Engineer: The target is eukaryotic RNA polymerase subunit Rpb6: MTKYEKARILGTRALQISMNAPVLVDLEGETDPLQIAIKELREKKIPLVVRRFMPDGWYEDWTCEELLQ

The starting minibinder is: GVFSRPLVRGMRRVLKSPNVRRTFKKPLIYFFREVGADIDPVLSRRVVKLLEKAETAEDIIDALDETEGSSLARPLVNFVGDLVDFAEAMMNQ

Computed backbone of the complex, before any changes:
Amino acid sequence: MTKYEKARILGTRALQISMNAPVLVDLEGETDPLQIAIKELREKKIPLVVRRFMPDGWYEDWTCEELLQ
Amino acid sequence: GVFSRPLVRGMRRVLKSPNVRRTFKKPLIYFFREVGADIDPVLSRRVVKLLEKAETAEDIIDALDETEGSSLARPLVNFVGDLVDFAEAMMNQ
């Protein structure tokens, strides 16, 4: 997972959380949507896919879990 | 500026909500600290300082326009475009 892809996933998830999406981890007192998303990524719980474009213009969709291996 | 007219309109629309505006700033700061620092660390720190002080949608847009003509502009436009598209989709069910 590149730094750009990580930033995009975390930003998208933080926006979801700020708009009252269910949180998939134990908050342990954390209220900041970005920090919550970071915890979710660390625990491999983010339910988003990353679209990677190939050099030929085709794309592949990858789950966050697949990219973290 | 750095952004197309449609993207600026999208940013203004999503940033009207104070909660979205506050949340939107944090991924932008993360982007500059993580991605921008590899490309142009000096400009990235300057933009982070501007974003930390930003209170309005226009403050945020003006801070981001500091990247015009730099190596940060293209990856930033892609990043902001993705976030605005997502936020608009969530708001406009």

Analyst: All structures and outcomes here are a model's predictions, plausible but unverified by experiment.

Engineer: The first design puts lysine in place of binder Arg5, which has no stable target contact from helix 1. What does that do to the strength of the complex?

Analyst: Nothing notable is predicted, so the starting design remains our baseline. Lysine keeps the positive charge and likewise stays clear of the target.

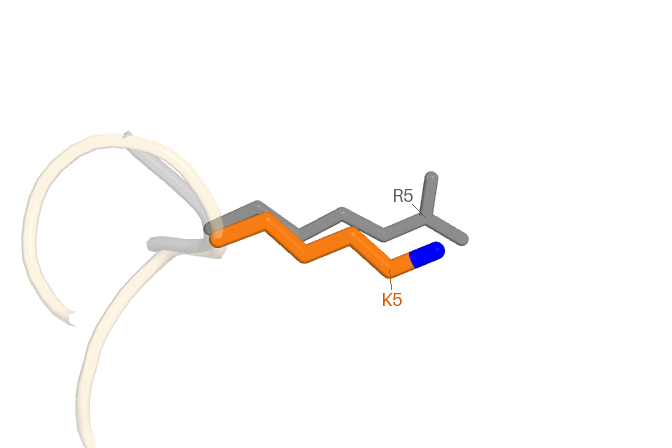
Lysine in place of binder Arg5, old side chain gray and new orange, with no target residue (otherwise blue) near enough to draw. The close-ups each come from a single predicted structure, whose polar contacts are dashed; the discussion ignores those that don't recur across predictions.

Engineer: Binder Pro27, in helix 2, rests against target Gly11. Does alanine in its place outperform the baseline at binding?

Analyst: Yes, by a large predicted margin, and this becomes the baseline. Alanine only grazes target Gly11 and Leu34. Binder Leu83 gains contact with target Thr12, while binder Lys26 loses target Leu34. Removing proline probably lets the helix form and seat more comfortably.

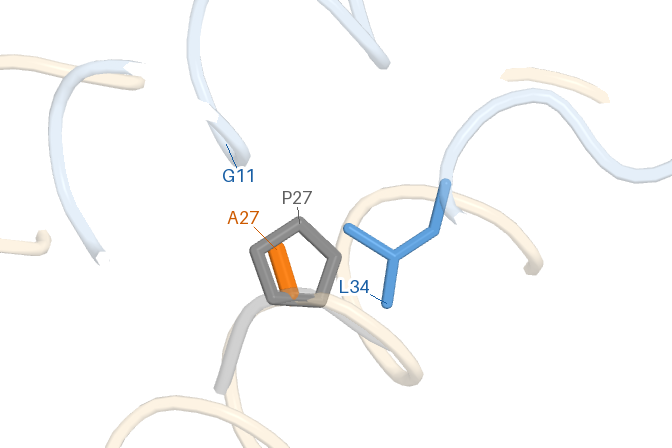
Alanine in place of binder Pro27, beside target Gly11 and Leu34.

Engineer: In helix 2, binder Lys26 forms a salt bridge with target Asp32, and binder Tyr30 lies against target Ala7, Leu10 and Leu34. Would arginine in place of Lys26 and phenylalanine in place of Tyr30 be preferred for engaging the target?

Analyst: No, neither design is predicted to bind better, so the baseline stays. Both replacements keep those contacts, suggesting that the tyrosine hydroxyl is dispensable.

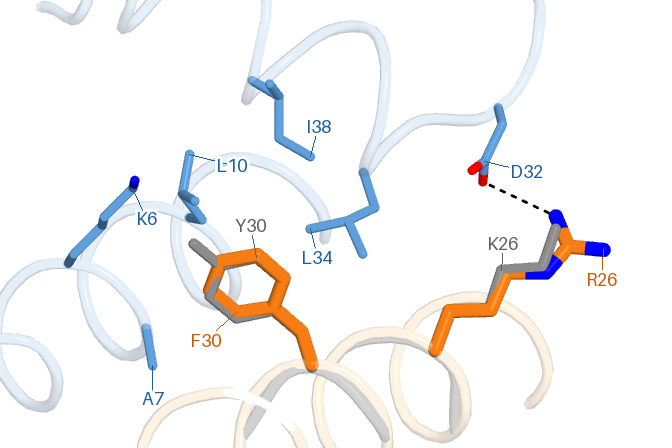
Arginine and phenylalanine in place of binder Lys26 and Tyr30, near target Ala7, Leu10, Asp32 and Leu34.

Engineer: Take proline in place of binder Val20, which touches target Met19 from helix 2, and leucine in place of binder Lys26, the partner of target Asp32. Would I regret ordering that?

Analyst: Probably; predicted binding gets worse, so neither is kept. Proline still meets Met19. Leucine only brushes target Asp32 and Leu34, though binder Arg22 takes over the salt bridge. Proline may strain the helix, but the edits' effects aren't separated.

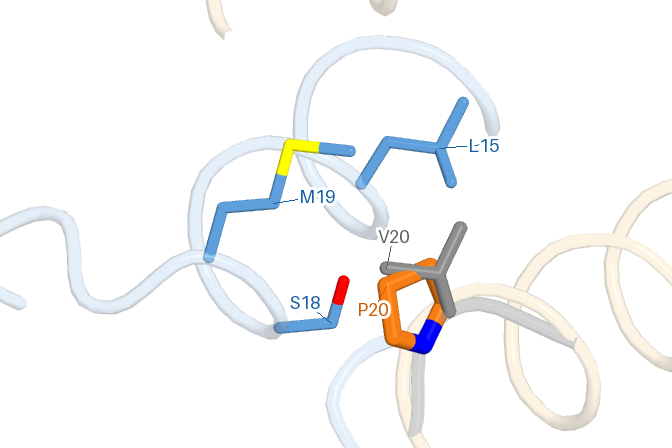
Proline in place of binder Val20, near target Leu15, Ser18 and Met19.

Engineer: Binder Tyr30 covers target Ala7, Leu10 and Leu34, while binder Met91, in helix 5, grazes target Met19. Should arginine in place of Tyr30 with phenylalanine in place of Met91 count as a gain of binding?

Analyst: No, the pair loses binding in the model and is dropped. Arginine retains both leucine contacts but sits near target Lys6, phenylalanine only skims Met19, and binder Leu83 loses target Thr12. Repulsion between arginine and Lys6 could contribute, though neither edit is isolated.

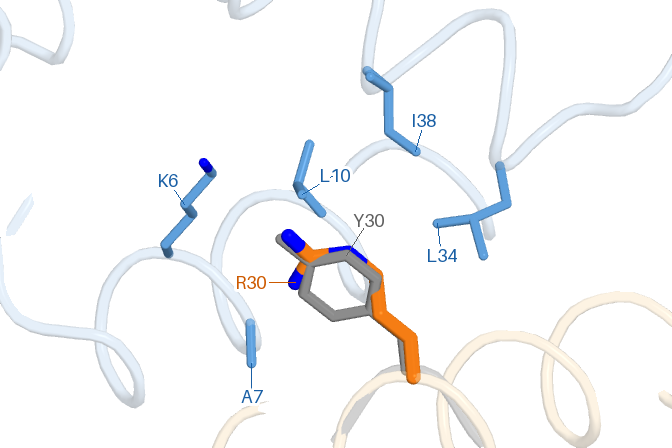
Arginine in place of binder Tyr30, near target Lys6, Ala7, Leu10 and Leu34.

Engineer: Binder Leu83, in helix 5, nestles against target Gly11, Thr12 and Leu15. With alanine in its place, does the binder become less sticky?

Analyst: Yes, it is predicted to be less sticky, so leucine stays. Alanine scarcely reaches Thr12 and Leu15, although binder Thr23 picks up target Pro33. Leucine probably fills the space over Gly11, which has no side chain, and alanine leaves a gap.

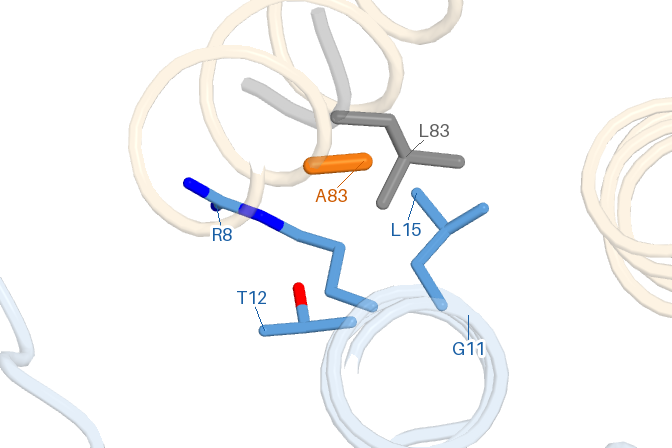
Alanine in place of binder Leu83, near target Arg8, Gly11, Thr12 and Leu15.

Engineer: Binder Glu34, in helix 2, grazes target Lys3. Binder Phe79, in helix 5, contacts target Tyr4, Ala7 and Arg8, and its backbone hydrogen-bonds to Tyr4. What do asparagine in place of Glu34 and isoleucine in place of Phe79 do to the complex?

Analyst: They are predicted to weaken it greatly, and are discarded. Asparagine still grazes Lys3, while isoleucine keeps Ala7 and Arg8 but loses both links to Tyr4. Contacts also shift along both helices. Losing the aromatic ring is the likelier cause, though this pair cannot prove it.

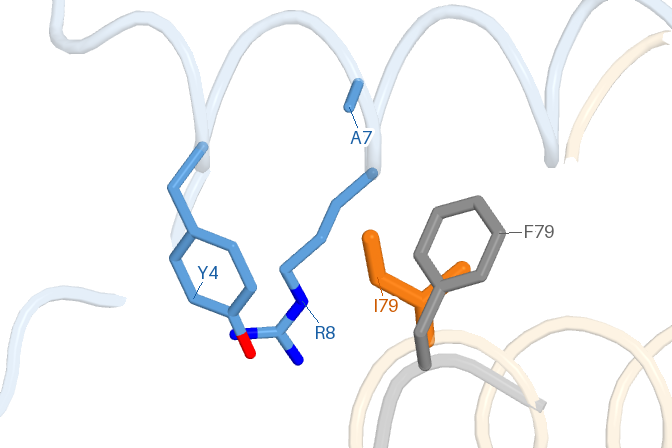
Isoleucine in place of binder Phe79, near target Tyr4, Ala7 and Arg8.

Engineer: In helix 2, binder Phe24 meets target Leu15, and binder Tyr30 meets target Ala7, Leu10 and Leu34. Does valine in place of Phe24 with glycine in place of Tyr30 outperform the baseline?

Analyst: No, it underperforms in predicted binding, and the baseline stands. Valine hardly reaches Leu15, and glycine holds no lasting contact. Binder Phe86 gains target Leu15, while binder Leu83 loses target Thr12. Reduced hydrophobic coverage and glycine's flexibility may both contribute.

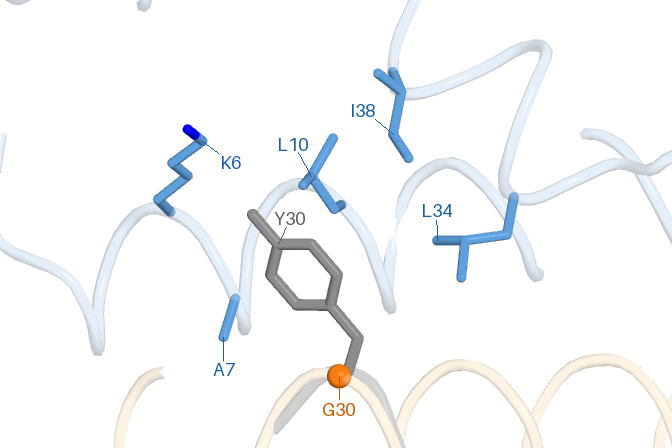
Glycine in place of binder Tyr30, near target Ala7, Leu10 and Leu34.

Engineer: Binder Ser71 sits in a loop without consistent target contact. Would lysine in its place be preferred?

Analyst: No, the two are expected to bind alike, so serine stays. Lysine also finds no partner, presumably leaving its charge too distant to matter.

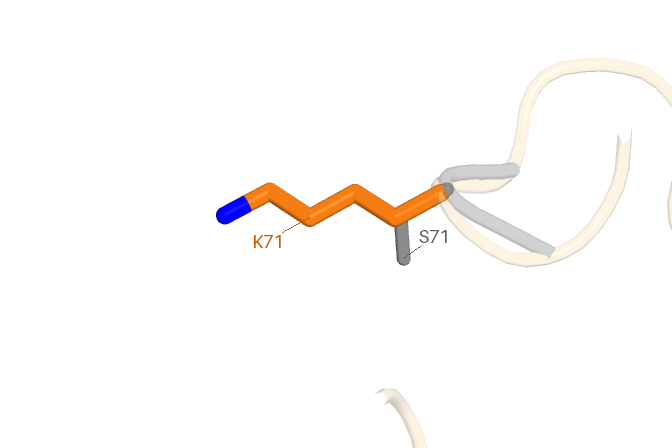
Lysine in place of binder Ser71, with no target residue near enough to draw.

Engineer: Binder Thr23, in helix 2, fits against target Ala14, Leu15 and Ser18. Is methionine in its place something I'd regret ordering?

Analyst: Probably; computed binding gets far worse, so threonine stays. Methionine keeps those neighbours and adds target Pro33. However, binder Val20 loses target Met19, and binder Leu83 loses target Thr12 and Leu15. The longer side chain may wedge the surfaces apart.

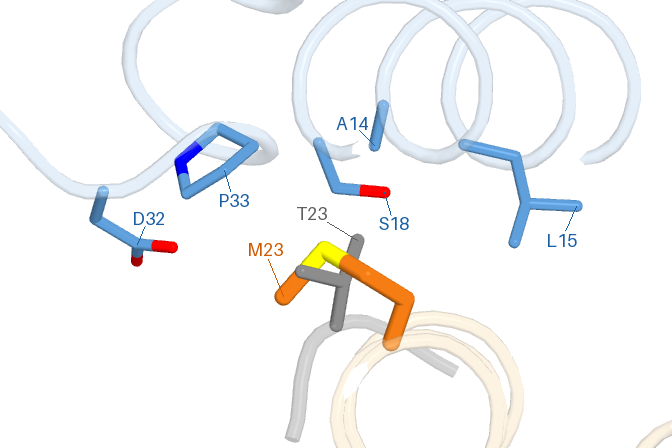
Methionine in place of binder Thr23, near target Ala14, Leu15, Ser18 and Pro33.

Engineer: Binder Phe3, in a loop, has no stable target contact, while binder Phe86, in helix 5, touches target Thr12 and Gln16. Is leucine in place of Phe3 with valine in place of Phe86 a gain-of-binding design?

Analyst: Yes, it gains predicted binding, and both edits enter the baseline. Leucine stays off the target, and valine keeps Thr12 and Gln16. Binder Lys26 sits less snugly against target Asp32 but retains the salt bridge. Valine may fit more easily, but the contacts don't explain the gain, and neither edit can take sole credit.

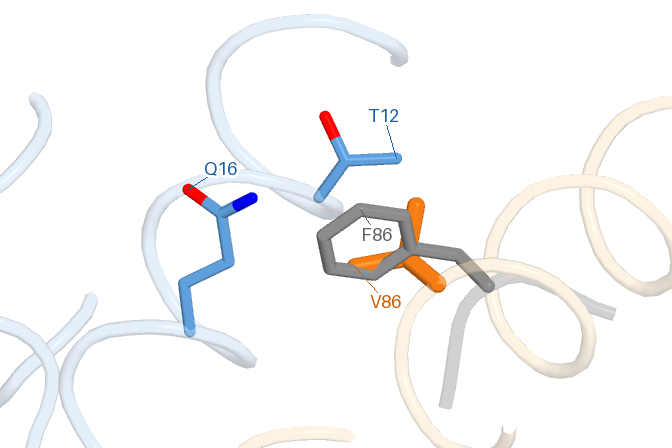
Valine in place of binder Phe86, beside target Thr12 and Gln16.

Engineer: Binder Glu34 only brushes target Lys3. With arginine in its place, does the binder become less sticky?

Analyst: No, it is modelled as equally sticky, and the baseline holds. Arginine brings a like charge near Lys3, but these flexible side chains can perhaps adjust at the interface's edge.

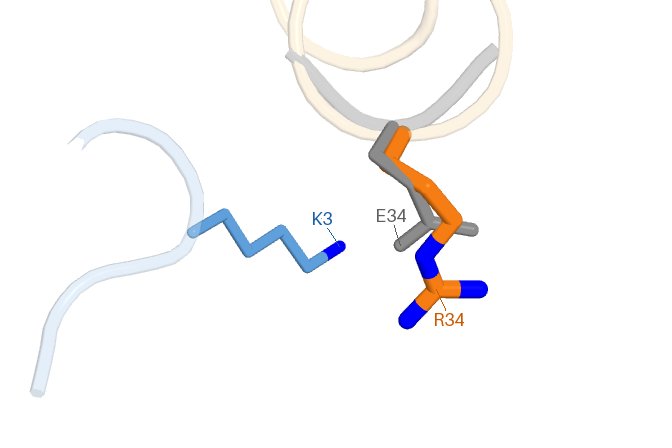
Arginine in place of binder Glu34, beside target Lys3.

Engineer: Binder Phe31, in helix 2, touches target Tyr4. Binder Asp82, in helix 5, lies against target Arg8 in a salt bridge. What do valine in place of Phe31 and asparagine in place of Asp82 do to the strength of the complex?

Analyst: Nothing notable in the prediction, so neither is adopted. Valine meets target Ala7 instead, and asparagine stays against Arg8, hydrogen-bonding to it and target Thr12. The backbone of binder Pro75 bonds to Tyr4, while binder Leu83 and Val86 lose target Thr12 and Gln16, respectively. The new hydrogen bonds may offset the losses.

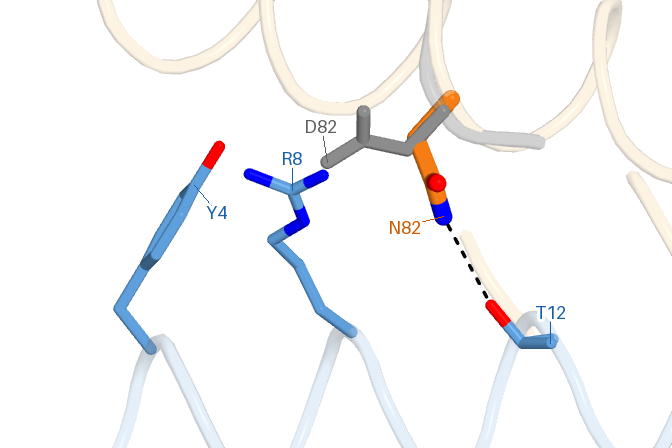
Asparagine in place of binder Asp82, near target Tyr4, Arg8 and Thr12.

Engineer: Binder Lys26 pairs with target Asp32, while binder Glu58, in helix 4, has no regular target partner. Does serine in place of Lys26 with aspartate in place of Glu58 outperform the baseline?

Analyst: No, their predicted binding is alike, and the baseline stays. Serine gives up the salt bridge and just skims target Leu34, while aspartate remains off the interface. That bridge apparently adds little, perhaps because water competes for the charges.

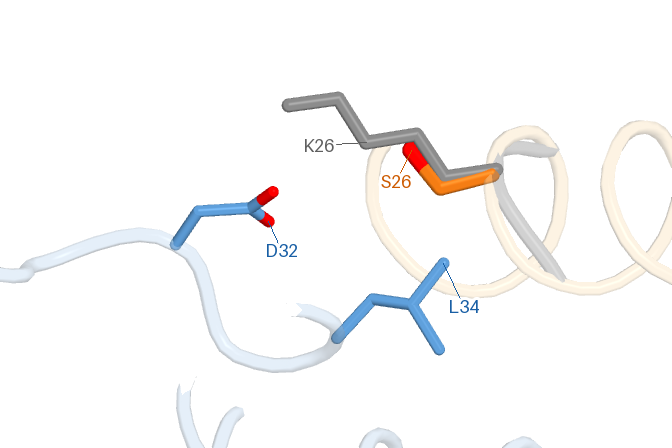
Serine in place of binder Lys26, near target Asp32 and Leu34.

Engineer: Binder Asp82 leans on target Arg8 and pairs with its charge. Would glutamate in place of Asp82 be preferred?

Analyst: No, neither has a computed binding advantage, so aspartate stays. Glutamate keeps both interactions and hydrogen-bonds to target Tyr4, while binder Leu83 loses target Thr12. The position seems to accommodate several polar side chains.

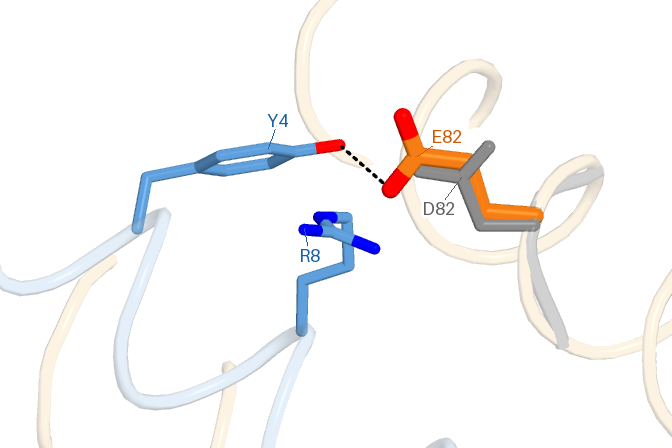
Glutamate in place of binder Asp82, beside target Tyr4 and Arg8.

Engineer: Binder Val35, in helix 2, contacts target Lys3 and Tyr4, and binder Leu83 contacts target Gly11, Thr12 and Leu15. Would I regret ordering aspartate in place of Val35 with alanine in place of Leu83?

Analyst: Probably; predicted binding falls sharply, and both are dropped. Aspartate keeps only Tyr4, and alanine merely grazes Leu15. Binder Phe79 loses its hold on Tyr4, and binder Asp82 loosens against target Arg8. The alanine alone costs less on an earlier baseline, so placing a charge against Tyr4's ring probably adds harm.

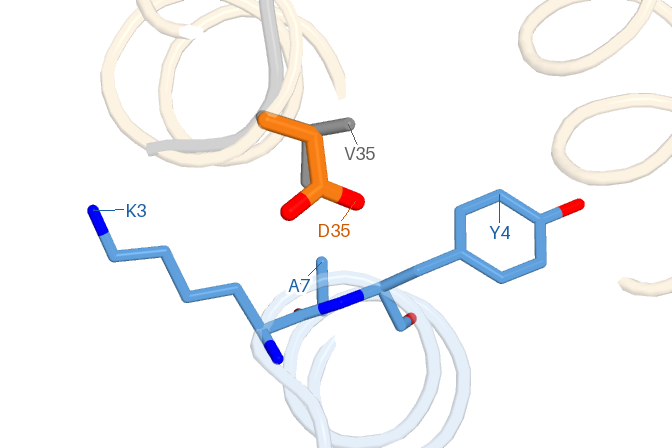
Aspartate in place of binder Val35, near target Lys3, Tyr4 and Ala7.

Engineer: Binder Gly81, in helix 5, makes no lasting target contact. Should glutamate in its place be considered a gain of binding?

Analyst: No, the predicted effect is neutral, so glycine stays. Glutamate doesn't engage the target either, probably because it points away.

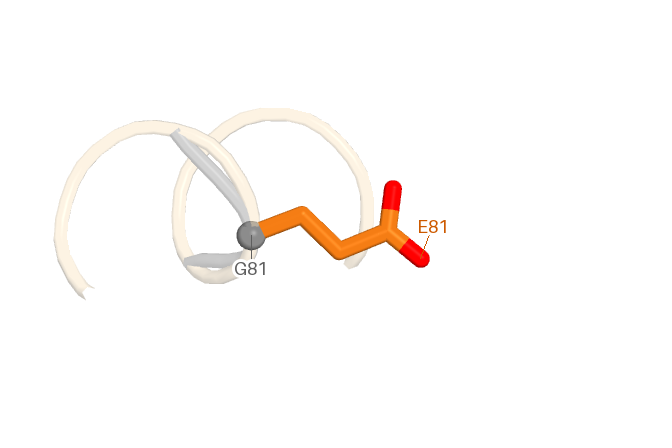
Glutamate in place of binder Gly81, with no target residue near enough to draw.

Engineer: Binder Asn78, in helix 5, lightly touches target Tyr4. With threonine in its place, does the binder become less sticky?

Analyst: No, it is expected to be equally sticky, and the baseline is unchanged. Threonine makes a similar glancing contact, which probably contributes little.

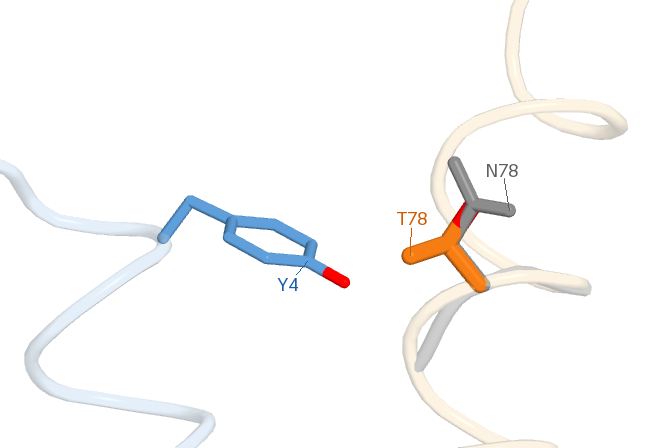
Threonine in place of binder Asn78, beside target Tyr4.

Engineer: Which design is best overall?

Analyst: The binder with leucine in place of Phe3, alanine in place of Pro27 and valine in place of Phe86. It is predicted to bind far better than the start, with a confidently modelled interface.

Its sequence is: GVLSRPLVRGMRRVLKSPNVRRTFKKALIYFFREVGADIDPVLSRRVVKLLEKAETAEDIIDALDETEGSSLARPLVNFVGDLVDVAEAMMNQ

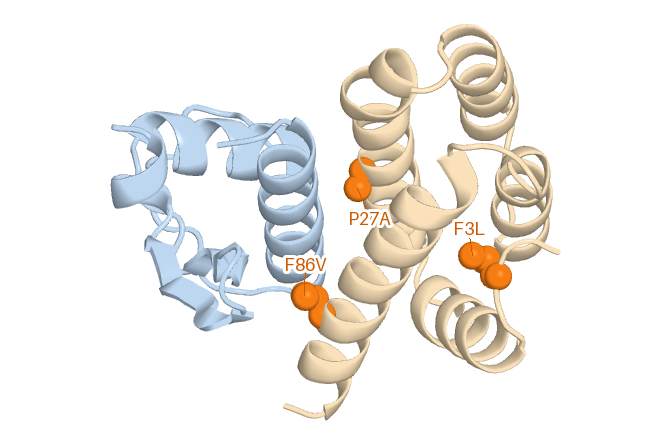
The final complex, with the target pale blue, the binder pale orange and side chains that differ from the start as orange spheres.

Engineer: What does this target want from a binder?

Analyst: The predictions favor two helices presenting a mostly hydrophobic face to the target's helix from Lys3 to Met19. Single edits give the clearest guidance: alanine over proline at binder position 27, compact threonine at 23, and leucine at 83 to cover target Gly11, Thr12 and Leu15.

Paired edits suggest, less firmly, an aromatic ring at binder position 79 against target Tyr4, another at binder position 30 against target Ala7, Leu10 and Leu34, and valines at binder positions 35 and 86. Binder position 82 accepts an acid or amide facing target Arg8, and binder Lys26's salt bridge appears optional. Binder Asp38 pairs with target Lys3, and binder Met90 meets target Gln16 and Met19, but neither is tested.

In the binder, the predictions argue against a long side chain at 23 or a small one at 83, and more tentatively against proline at 20, arginine or glycine at 30, aspartate at 35 and losing the ring at 79.